# Shaping a minibinder against a DUF402 protein

Our target is a DUF402 domain-containing protein from Clostridia. The site combines loops rich in aromatic and polar residues with charged side chains on neighbouring strands and helices.

Target sequence: MKNTVIDFVQMTETVDKDGRKHEYLIDDMQVYESYLHYKRNYVNHPYHKSIEYHLFPEENIGVYVLTQYQNLNIDKAEIYKYYVDMVSVTKSSQKWTVKDLYLDFIIKCDGKHYVVDVDEFNDAIKSAEMNSEDISCALSGLDNILKGYYKSFDINEFINSLIKKYSMEESKIFNSMRRLNYGT

The starting binder, a helical design of 70 residues: RKMTIAEQLAELDKFLKNGPPEFVESYREFLREFMEKHNGVSSDDPDLSDLDEEQLREFLEEFFDRYYFP

Co-folded model of the target and the binder:
């Protein structure tokens, strides 16, 4: 089971896969009541230099927008561009905990899309790793991304529609930029 | 679907051939740290052939946890 903690005070993302933890520094972050957005470098990835992340708890999805290095000598069909996790989010005043619910929706750099890890999702049901609320959240997230994406086959249009819905100024909780603090 | 060890090795080889020099150096440092942790010593030029089958499986699992997606 994968869990992620996004900490506003530390401006970090800590990913825990089966007790193996990795911590990443976040460059800037905005948090609203029902929307979290961050940018960071994708340290040590062969194809991707940076991540932009959009988290929509009420939609049960987290969207990774991956920026590639220029001049890669590899087939675009082998490189991810958008990676959408089905998630459930537990909120506190200083951090959000994101539970990965196995199901994923992927768009590659050649424009083709895929729903993946349905077998891992089914195995997690059989092993009782997920309760009924987790299963419902995962299916809700999948329904939301499929319906949203299939309207126009433009994931950016869908993401932007969700940003407009959830980034109202009156719901803003946090806004910081680490690189500005670093450079001043 | 989880990758087999053979598939993980093929993907790692592809990453090392196509990735920037910074990625290759980070991989070598990660392998060196893994060998120090499990064998108590490592070389400046670590190699996957120095790992037994269980160590190789554990290394590849941890590598793809860290280096493929957050």
């Amino acid at each position: 089971m994968k869990n992620t903690v996004i900490d506003f005070v530390q401006m970090t993302e800590t990913v825990d896969k089966d007790g193996r933890k990795h911590e990443y520094l976040i460059d800037d972050m905005q948090v609203y009541e029902s929307y979290l957005h961050y940018k960071r470098n994708y340290v040590n990835h062969p194809y991707h230099k940076s991540i932009e992340y959009h988290l929509f708890p009420e939609e049960n999805i987290g969207v990774y927008v991956l920026t590639q290095y220029q001049n890669l000598n590899i087939d675009k069909a082998e490189i991810y561009k958008y990676y959408v996790d089905m998630v459930s989010v537990t909120k506190s005043s200083q951090k959000w905990t994101v539970k990965d619910l196995y199901l994923d929706f992927i768009i590659k750099c050649d424009g083709k899309h895929y729903v993946v890890d349905v077998d891992e999702f089914n195995d997690a049901i059989k092993s009782a790793e997920m309760n009924s609320e987790d299963i419902s959240c995962a299916l809700s997230g999948l329904d939301n991304i499929l319906k949203g994406y299939y309207k126009s086959f433009d994931i950016n249009e869908f993401i932007n529609s969700l940003i407009k819905k959830y980034s109202m100024e009156e719901s803003k909780i946090f806004n910081s930029m680490r690189r500005l603090n670093y450079g001043t | 679907r989880k990758m087999t060890i053979a598939e993980q090795l093929a993907e790692l080889d592809k990453f090392l051939k196509n990735g920037p020099p910074e990625f290759v150096e980070s991989y070598r440092e990660f392998l060196r740290e893994f060998m120090e942790k499990h064998n108590g010593v490592s070389s400046d030029d670590p190699d996957l052939s120095d790992l037994d089958e269980e160590q190789l499986r554990e290394f590849l699992e941890e590598f793809f946890d860290r280096y493929y997606f957050p």

Every structure and binding effect here comes from computation, not measurement. Each mutant is compared with the parent sequence, meaning the best design so far, and swaps always refer to the binder. At the outset, the binder cannot be placed reliably on the target.

## Mutant 1

What happens if we make R1→V and Y67→L?

Prediction: The mutant scores about level with the parent sequence, which stays. The swaps remove a charge at the N-terminus and an aromatic ring in helix 3, but neither design docks convincingly, so we have no contacts to compare.

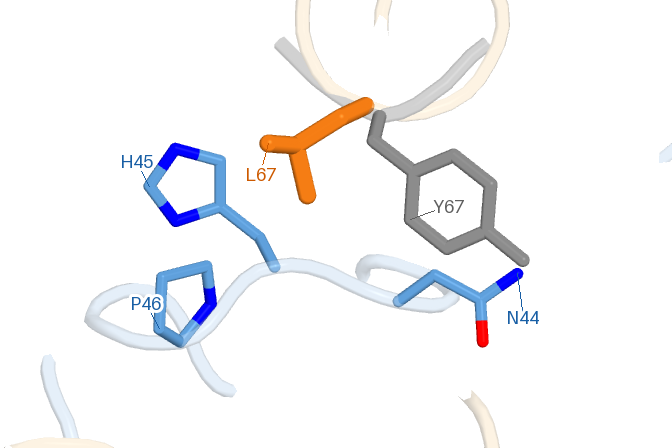
Y67→L near target N44, H45 and P46, with the old side chain gray, the new one orange and target residues blue. The close-ups each come from a single predicted structure, whose polar contacts are dashed; a bond that most other predictions lack is treated as absent in the text.

## Mutant 2

How about R1→S, F15→A and Y68→M together?

Prediction: This scores far above the parent sequence and replaces it. A defined interface appears. The backbone of S1 hydrogen-bonds to target D117. A15 in helix 1 and M68 in the tail both rest against target P46, while their backbones bond to target Y47 and H45, respectively. Smaller side chains may let the main chain approach, though we cannot credit any single swap.

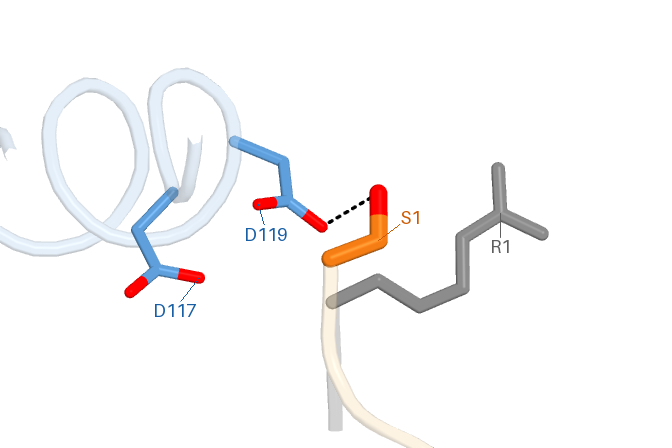
R1→S beside target D117 and D119.

## Mutant 3

What do you expect from A15→P and E61→D?

Prediction: The pair scores far below the parent sequence, and the pose becomes uncertain. Proline probably distorts helix 1 where A15 meets target P46 and Y47. In helix 3, E61 sits near the like charge of target D18, and aspartate is just as negative.

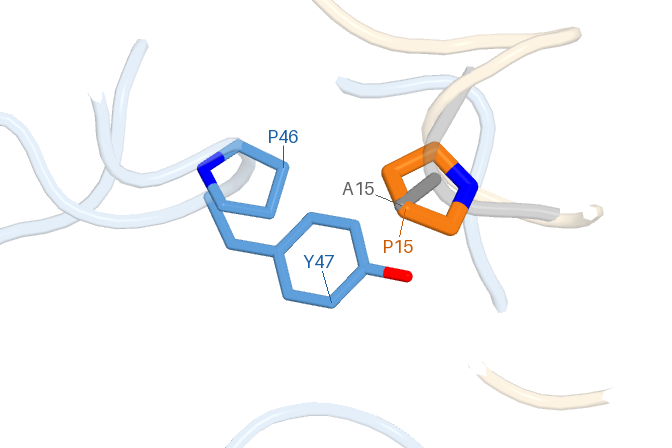
A15→P with target P46 and Y47.

## Mutant 4

Where do K14→R, F23→Y and Y67→K take us?

Prediction: Far below the parent sequence, with no dependable placement. All three alter interface residues: K14 touches target I74 and pairs with E78, F23 in helix 2 leans on target P46, and Y67 lies against target N44. Disturbing any of these could be responsible.

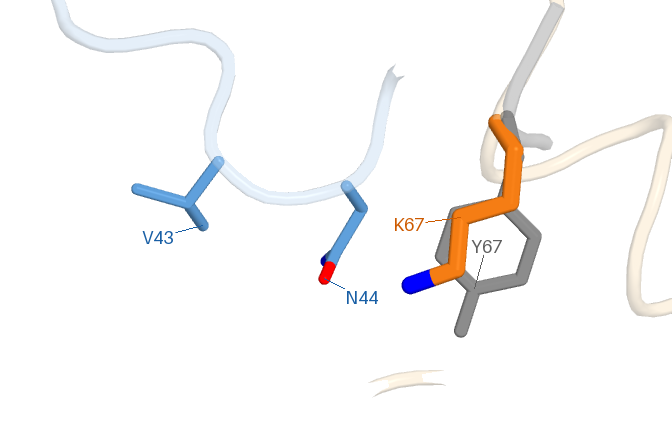
Y67→K next to target V43 and N44.

## Mutant 5

Suppose we try P20→T, R66→K and F69→G?

Prediction: The mutant scores above the parent sequence, and all three swaps carry forward. Loop residue T20 keeps touching target Y69 but leaves P46. K66 stays against target H22 without arginine's hydrogen bond, and the backbone bond from position 69 moves from target Y42 to H45.

Elsewhere, K2 gains a backbone bond to target E120, N18 reaches target I74, and E61 no longer lies close to target D18. Added flexibility may let the binder settle differently.

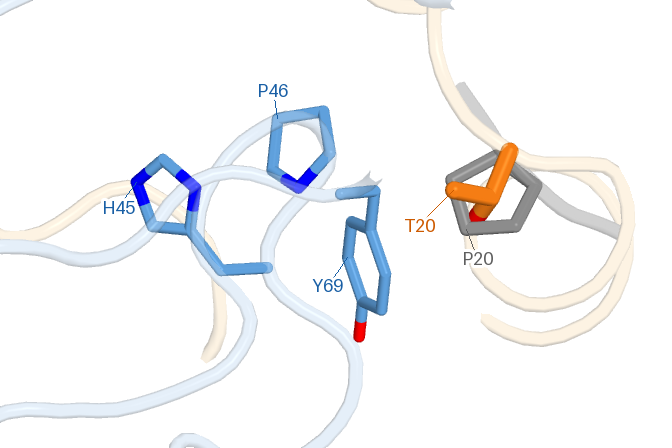
P20→T among target H45, P46 and Y69.

## Mutant 6

How do E22→M, F23→Y and P70→Q fare?

Prediction: They score far below the parent sequence, leaving the docking unresolved. E22 only grazes target N44, so suspicion falls more on the others. F23 sits on target P46, while P70 nestles against target Y80 and Y83 and bonds through its backbone to Y42. More polar replacements may suit these ring surfaces poorly.

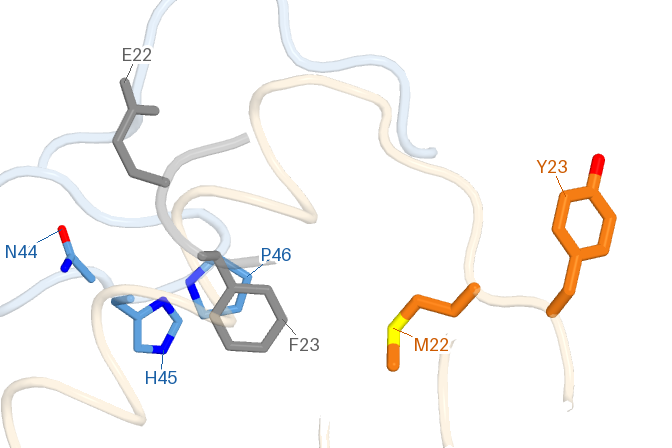
F23→Y and E22→M, overlaid on the parent's pose, near target N44, H45 and P46.

## Mutant 7

What about K2→M with F23→N?

Prediction: The result is far below the parent sequence, and no clear pose emerges. Methionine removes a positive charge beside target E120, and asparagine lacks the broad nonpolar face that F23 offers target P46. Either loss could matter.

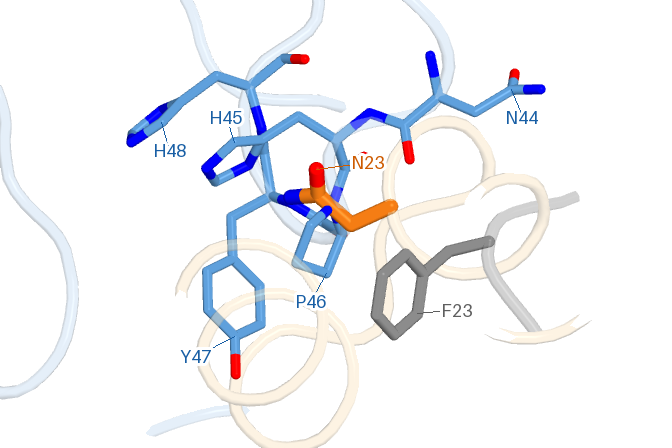
F23→N, overlaid on the parent's pose, along target N44 to H48.

## Mutant 8

And if we combine F23→T with P70→I?

Prediction: This also scores far below the parent sequence, without a trustworthy pose. Branched side chains replace the rings that meet target P46, Y80 and Y83. Tyrosine, asparagine and threonine at position 23 all accompany large drops, suggesting a preference for phenylalanine, although none is tested alone.

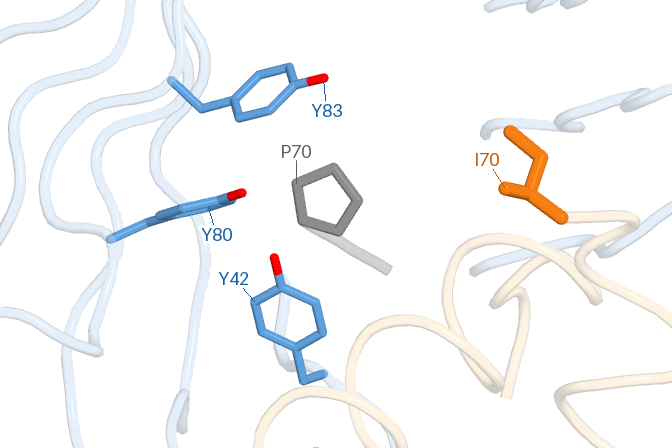
P70→I, overlaid on the parent's pose, with target Y42, Y80 and Y83.

## Mutant 9

What follows from N18→H and K66→F?

Prediction: The mutant scores on a par with the parent sequence and is not kept. H18, in helix 1, retains contact with target N73 and I74 and adds a hydrogen bond to the N73 backbone. F66 touches target V43 as well as H22. Extra contacts, then, need not improve predicted binding.

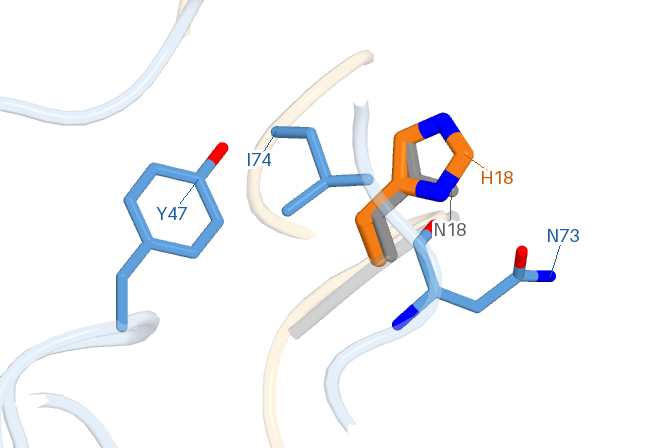
N18→H beside target Y47, N73 and I74.

## Mutant 10

Where would you place S26→A, G69→K and P70→S?

Prediction: They land far below the parent sequence. In helix 2, A26 still touches target N44 but lacks the hydroxyl that bonded to it. The tail loses its backbone bonds from positions 69 and 70 to target H45 and Y42, and S70 merely brushes target Y80 and Y83. Glycine and proline may give the tail a shape that fits here.

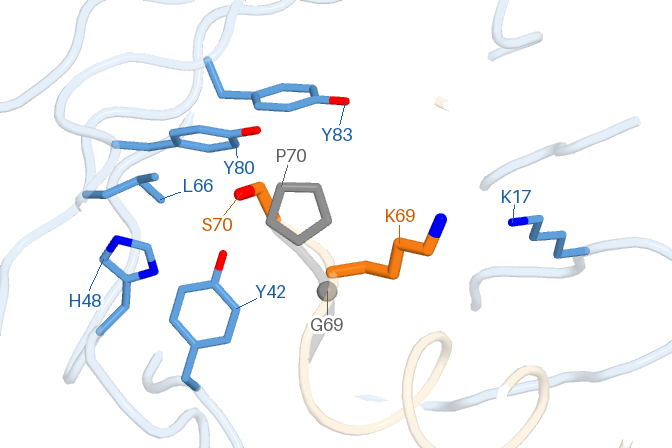
P70→S and G69→K near target Y42, Y80 and Y83.

## Mutant 11

What do S1→D and Y67→P do?

Prediction: Together they score far below the parent sequence. S1's backbone bonds to target D117 and E120 give way to an aspartate beside E120, where repulsion is likely. P67, which may disrupt helix 3, contacts target Y24 instead of V43 and N44. The binder's D65 also loses its salt bridge to target K17.

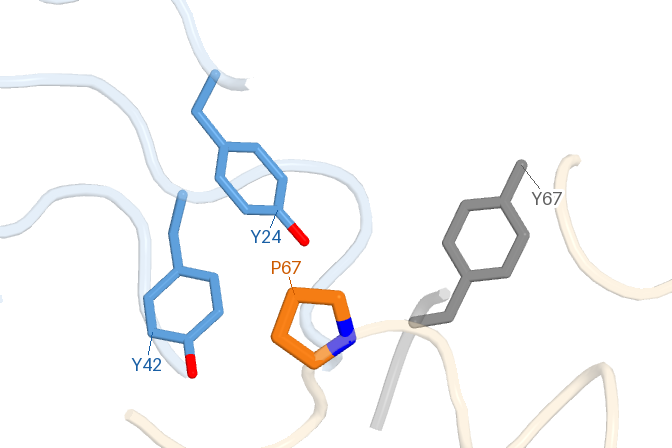
Y67→P near target Y24 and Y42, with the parent overlaid on the new pose.

## Mutant 12

How does K2→R with E61→A compare?

Prediction: It scores above the parent sequence, and we keep both swaps. R2 preserves lysine's contacts with target E120 and adds salt bridges to D119 and D123; arginine's broad charged group is well suited to bridging acids. A61 rests against target R20, which glutamate hardly touched. The salt bridges are a tempting explanation, but either swap may contribute.

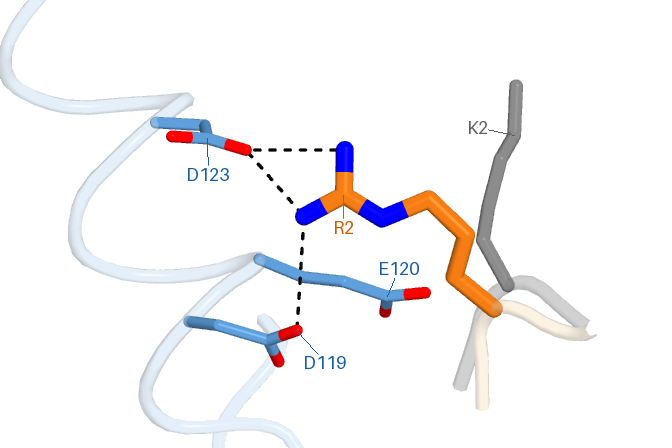
K2→R with target D119, E120 and D123.

## Mutant 13

What if we add aromatics through A15→W, M68→Y and P70→F?

Prediction: The mutant falls far below the parent sequence. W15 spreads across target H45, P46 and Y47 but loses alanine's backbone bond. Y68 leaves target P46 for Y42 and Y80, and F70 extends to target Y64 and L66. Meanwhile, K14 parts from target I74 and Y67 from target V43. The added bulk seems to shift the binder out of its seat.

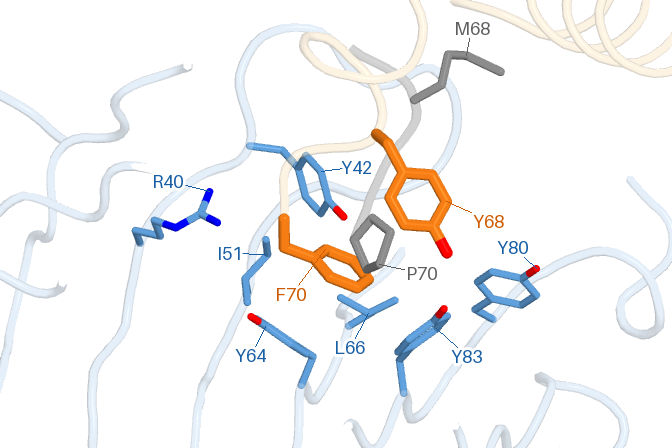
P70→F and M68→Y near target Y42, Y64, Y80 and Y83, with the parent overlaid on the new pose.

## Mutant 14

What is your guess for G19→D, D65→G and Y67→F?

Prediction: Far below the parent sequence, with the placement in doubt. Glycine cannot make D65's salt bridges to target K17 and R20, and may loosen helix 3. Aspartate also puts a charge in the loop skirting target P46 and Y47, and position 67 loses its hydroxyl, so the cause stays open.

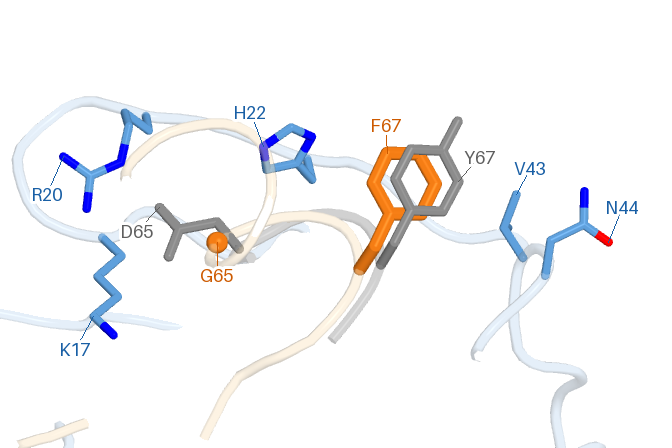
D65→G and Y67→F, overlaid on the parent's pose, with target K17, R20, V43 and N44.

## Mutant 15

How do S1→R, A15→L and A61→D turn out?

Prediction: This trio scores far below the parent sequence. R1 trades a backbone bond to target D117 for a salt bridge to D119, while R2 loses both D119 and E120, as though the arginines compete. L15 touches target P46 and Y47 without alanine's backbone bond. D61 remains against target R20.

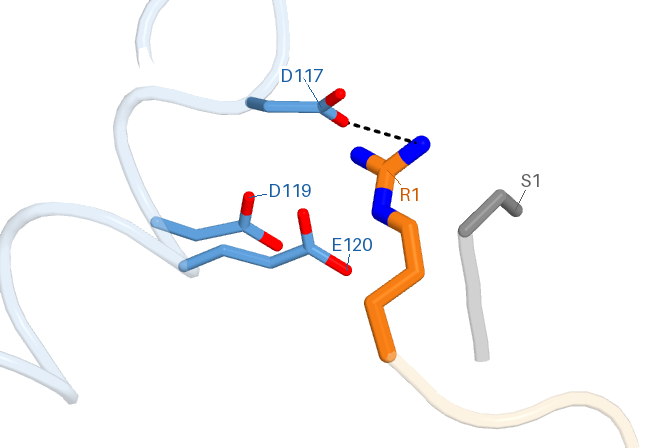
S1→R near target D117, D119 and E120, with the parent overlaid on the new pose.

## Mutant 16

What comes of S1→F and N18→D?

Prediction: The pair ends up far below the parent sequence. F1 keeps the backbone bond to target D117, but R2 loses its own to target E120. The binder's D18 holds target I74 and lets go of N73. These modest changes do not fully explain so large a drop.

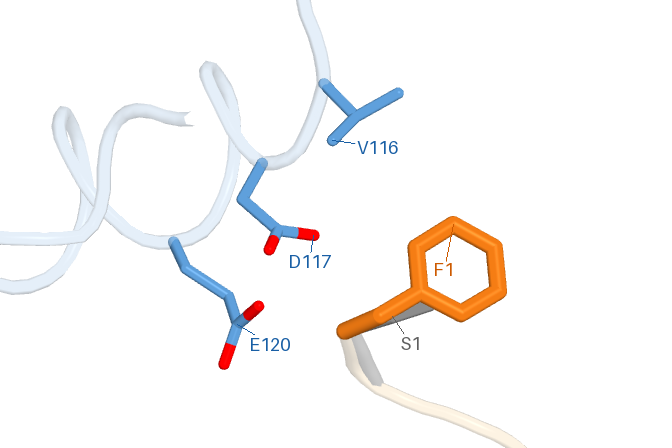
S1→F beside target V116, D117 and E120.

## Mutant 17

Where do N18→Y and T20→I leave us?

Prediction: Above the parent sequence, so both swaps are adopted. Y18 lies against target N73 and I74, as asparagine did. I20 keeps target Y69 and adds both side-chain contact and a backbone-to-backbone hydrogen bond with target P46. E22 now settles against target N44. More nonpolar surface plausibly suits this patch, though the swaps are not separated.

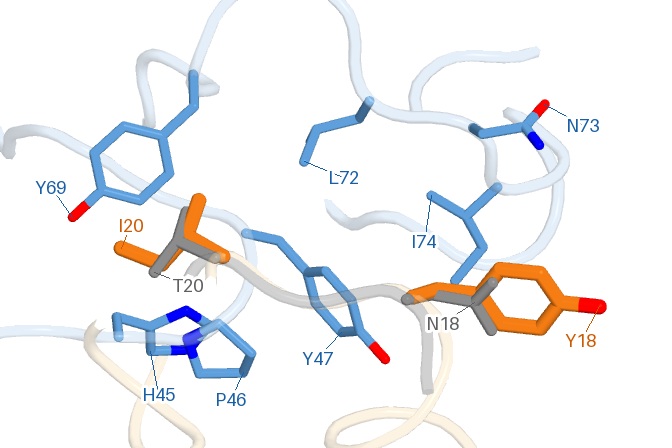
T20→I and N18→Y among target P46, Y69, N73 and I74.

## Mutant 18

What happens with the positive charges of I20→R, E22→K and Y67→R?

Prediction: The mutant scores far below the parent sequence. The binder's R20 keeps its backbone bond to target P46, but its side chain now meets target Y69 and L72. K22 finds no lasting partner, and R67 only skims target V43 and N44. Hydrogen bonds from S26 and G69 also vanish, suggesting a looser hold on this target loop.

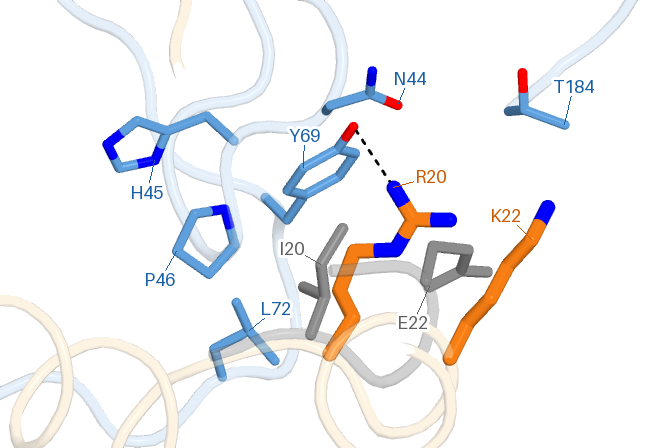
I20→R and E22→K near target N44, P46, Y69 and L72.

## What this target wants

The best design is mutant 17, which scores far above the start. It carries R1→S, K2→R, F15→A, N18→Y, P20→I, E61→A, R66→K, Y68→M and F69→G.

Final sequence: SRMTIAEQLAELDKALKYGIPEFVESYREFLREFMEKHNGVSSDDPDLSDLDEEQLREFLAEFFDKYMGP

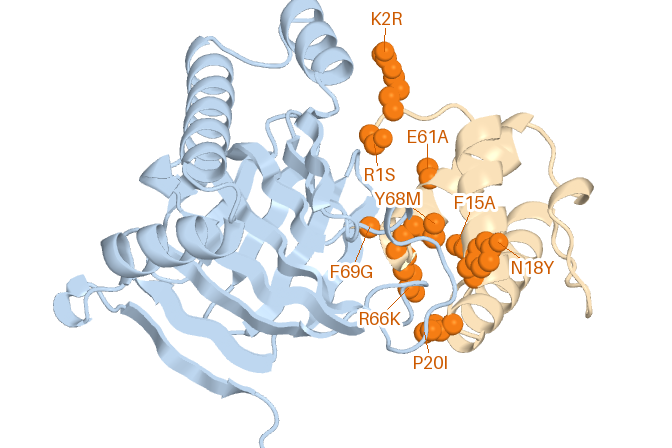
The final complex, with the target pale blue, the binder pale orange and side chains that differ from the start as orange spheres.

The predictions favor surrounding target P46 with nonpolar side chains: a small A15, together with I20, F23 and M68. Nearby, Y18 covers target N73 and I74, Y67 lies on target V43 and N44, and S26 offers its hydroxyl to N44. A glycine-proline tail at positions 69 and 70 supplies backbone bonds to target H45 and Y42 and rests on Y83.

Around that centre, they favor complementary charges: R2 for target D119 and D123, K14 for target E78, and D65 for target K17 and R20. A small, neutral S1 suits the approach to target D117.

They disfavor bulk or proline at position 15, polar replacements for F23, large or acidic residues at position 1, proline or positive charge at position 67, and the loss of D65 or P70. Because every mutant combines swaps, each preference remains an inference about predicted binding.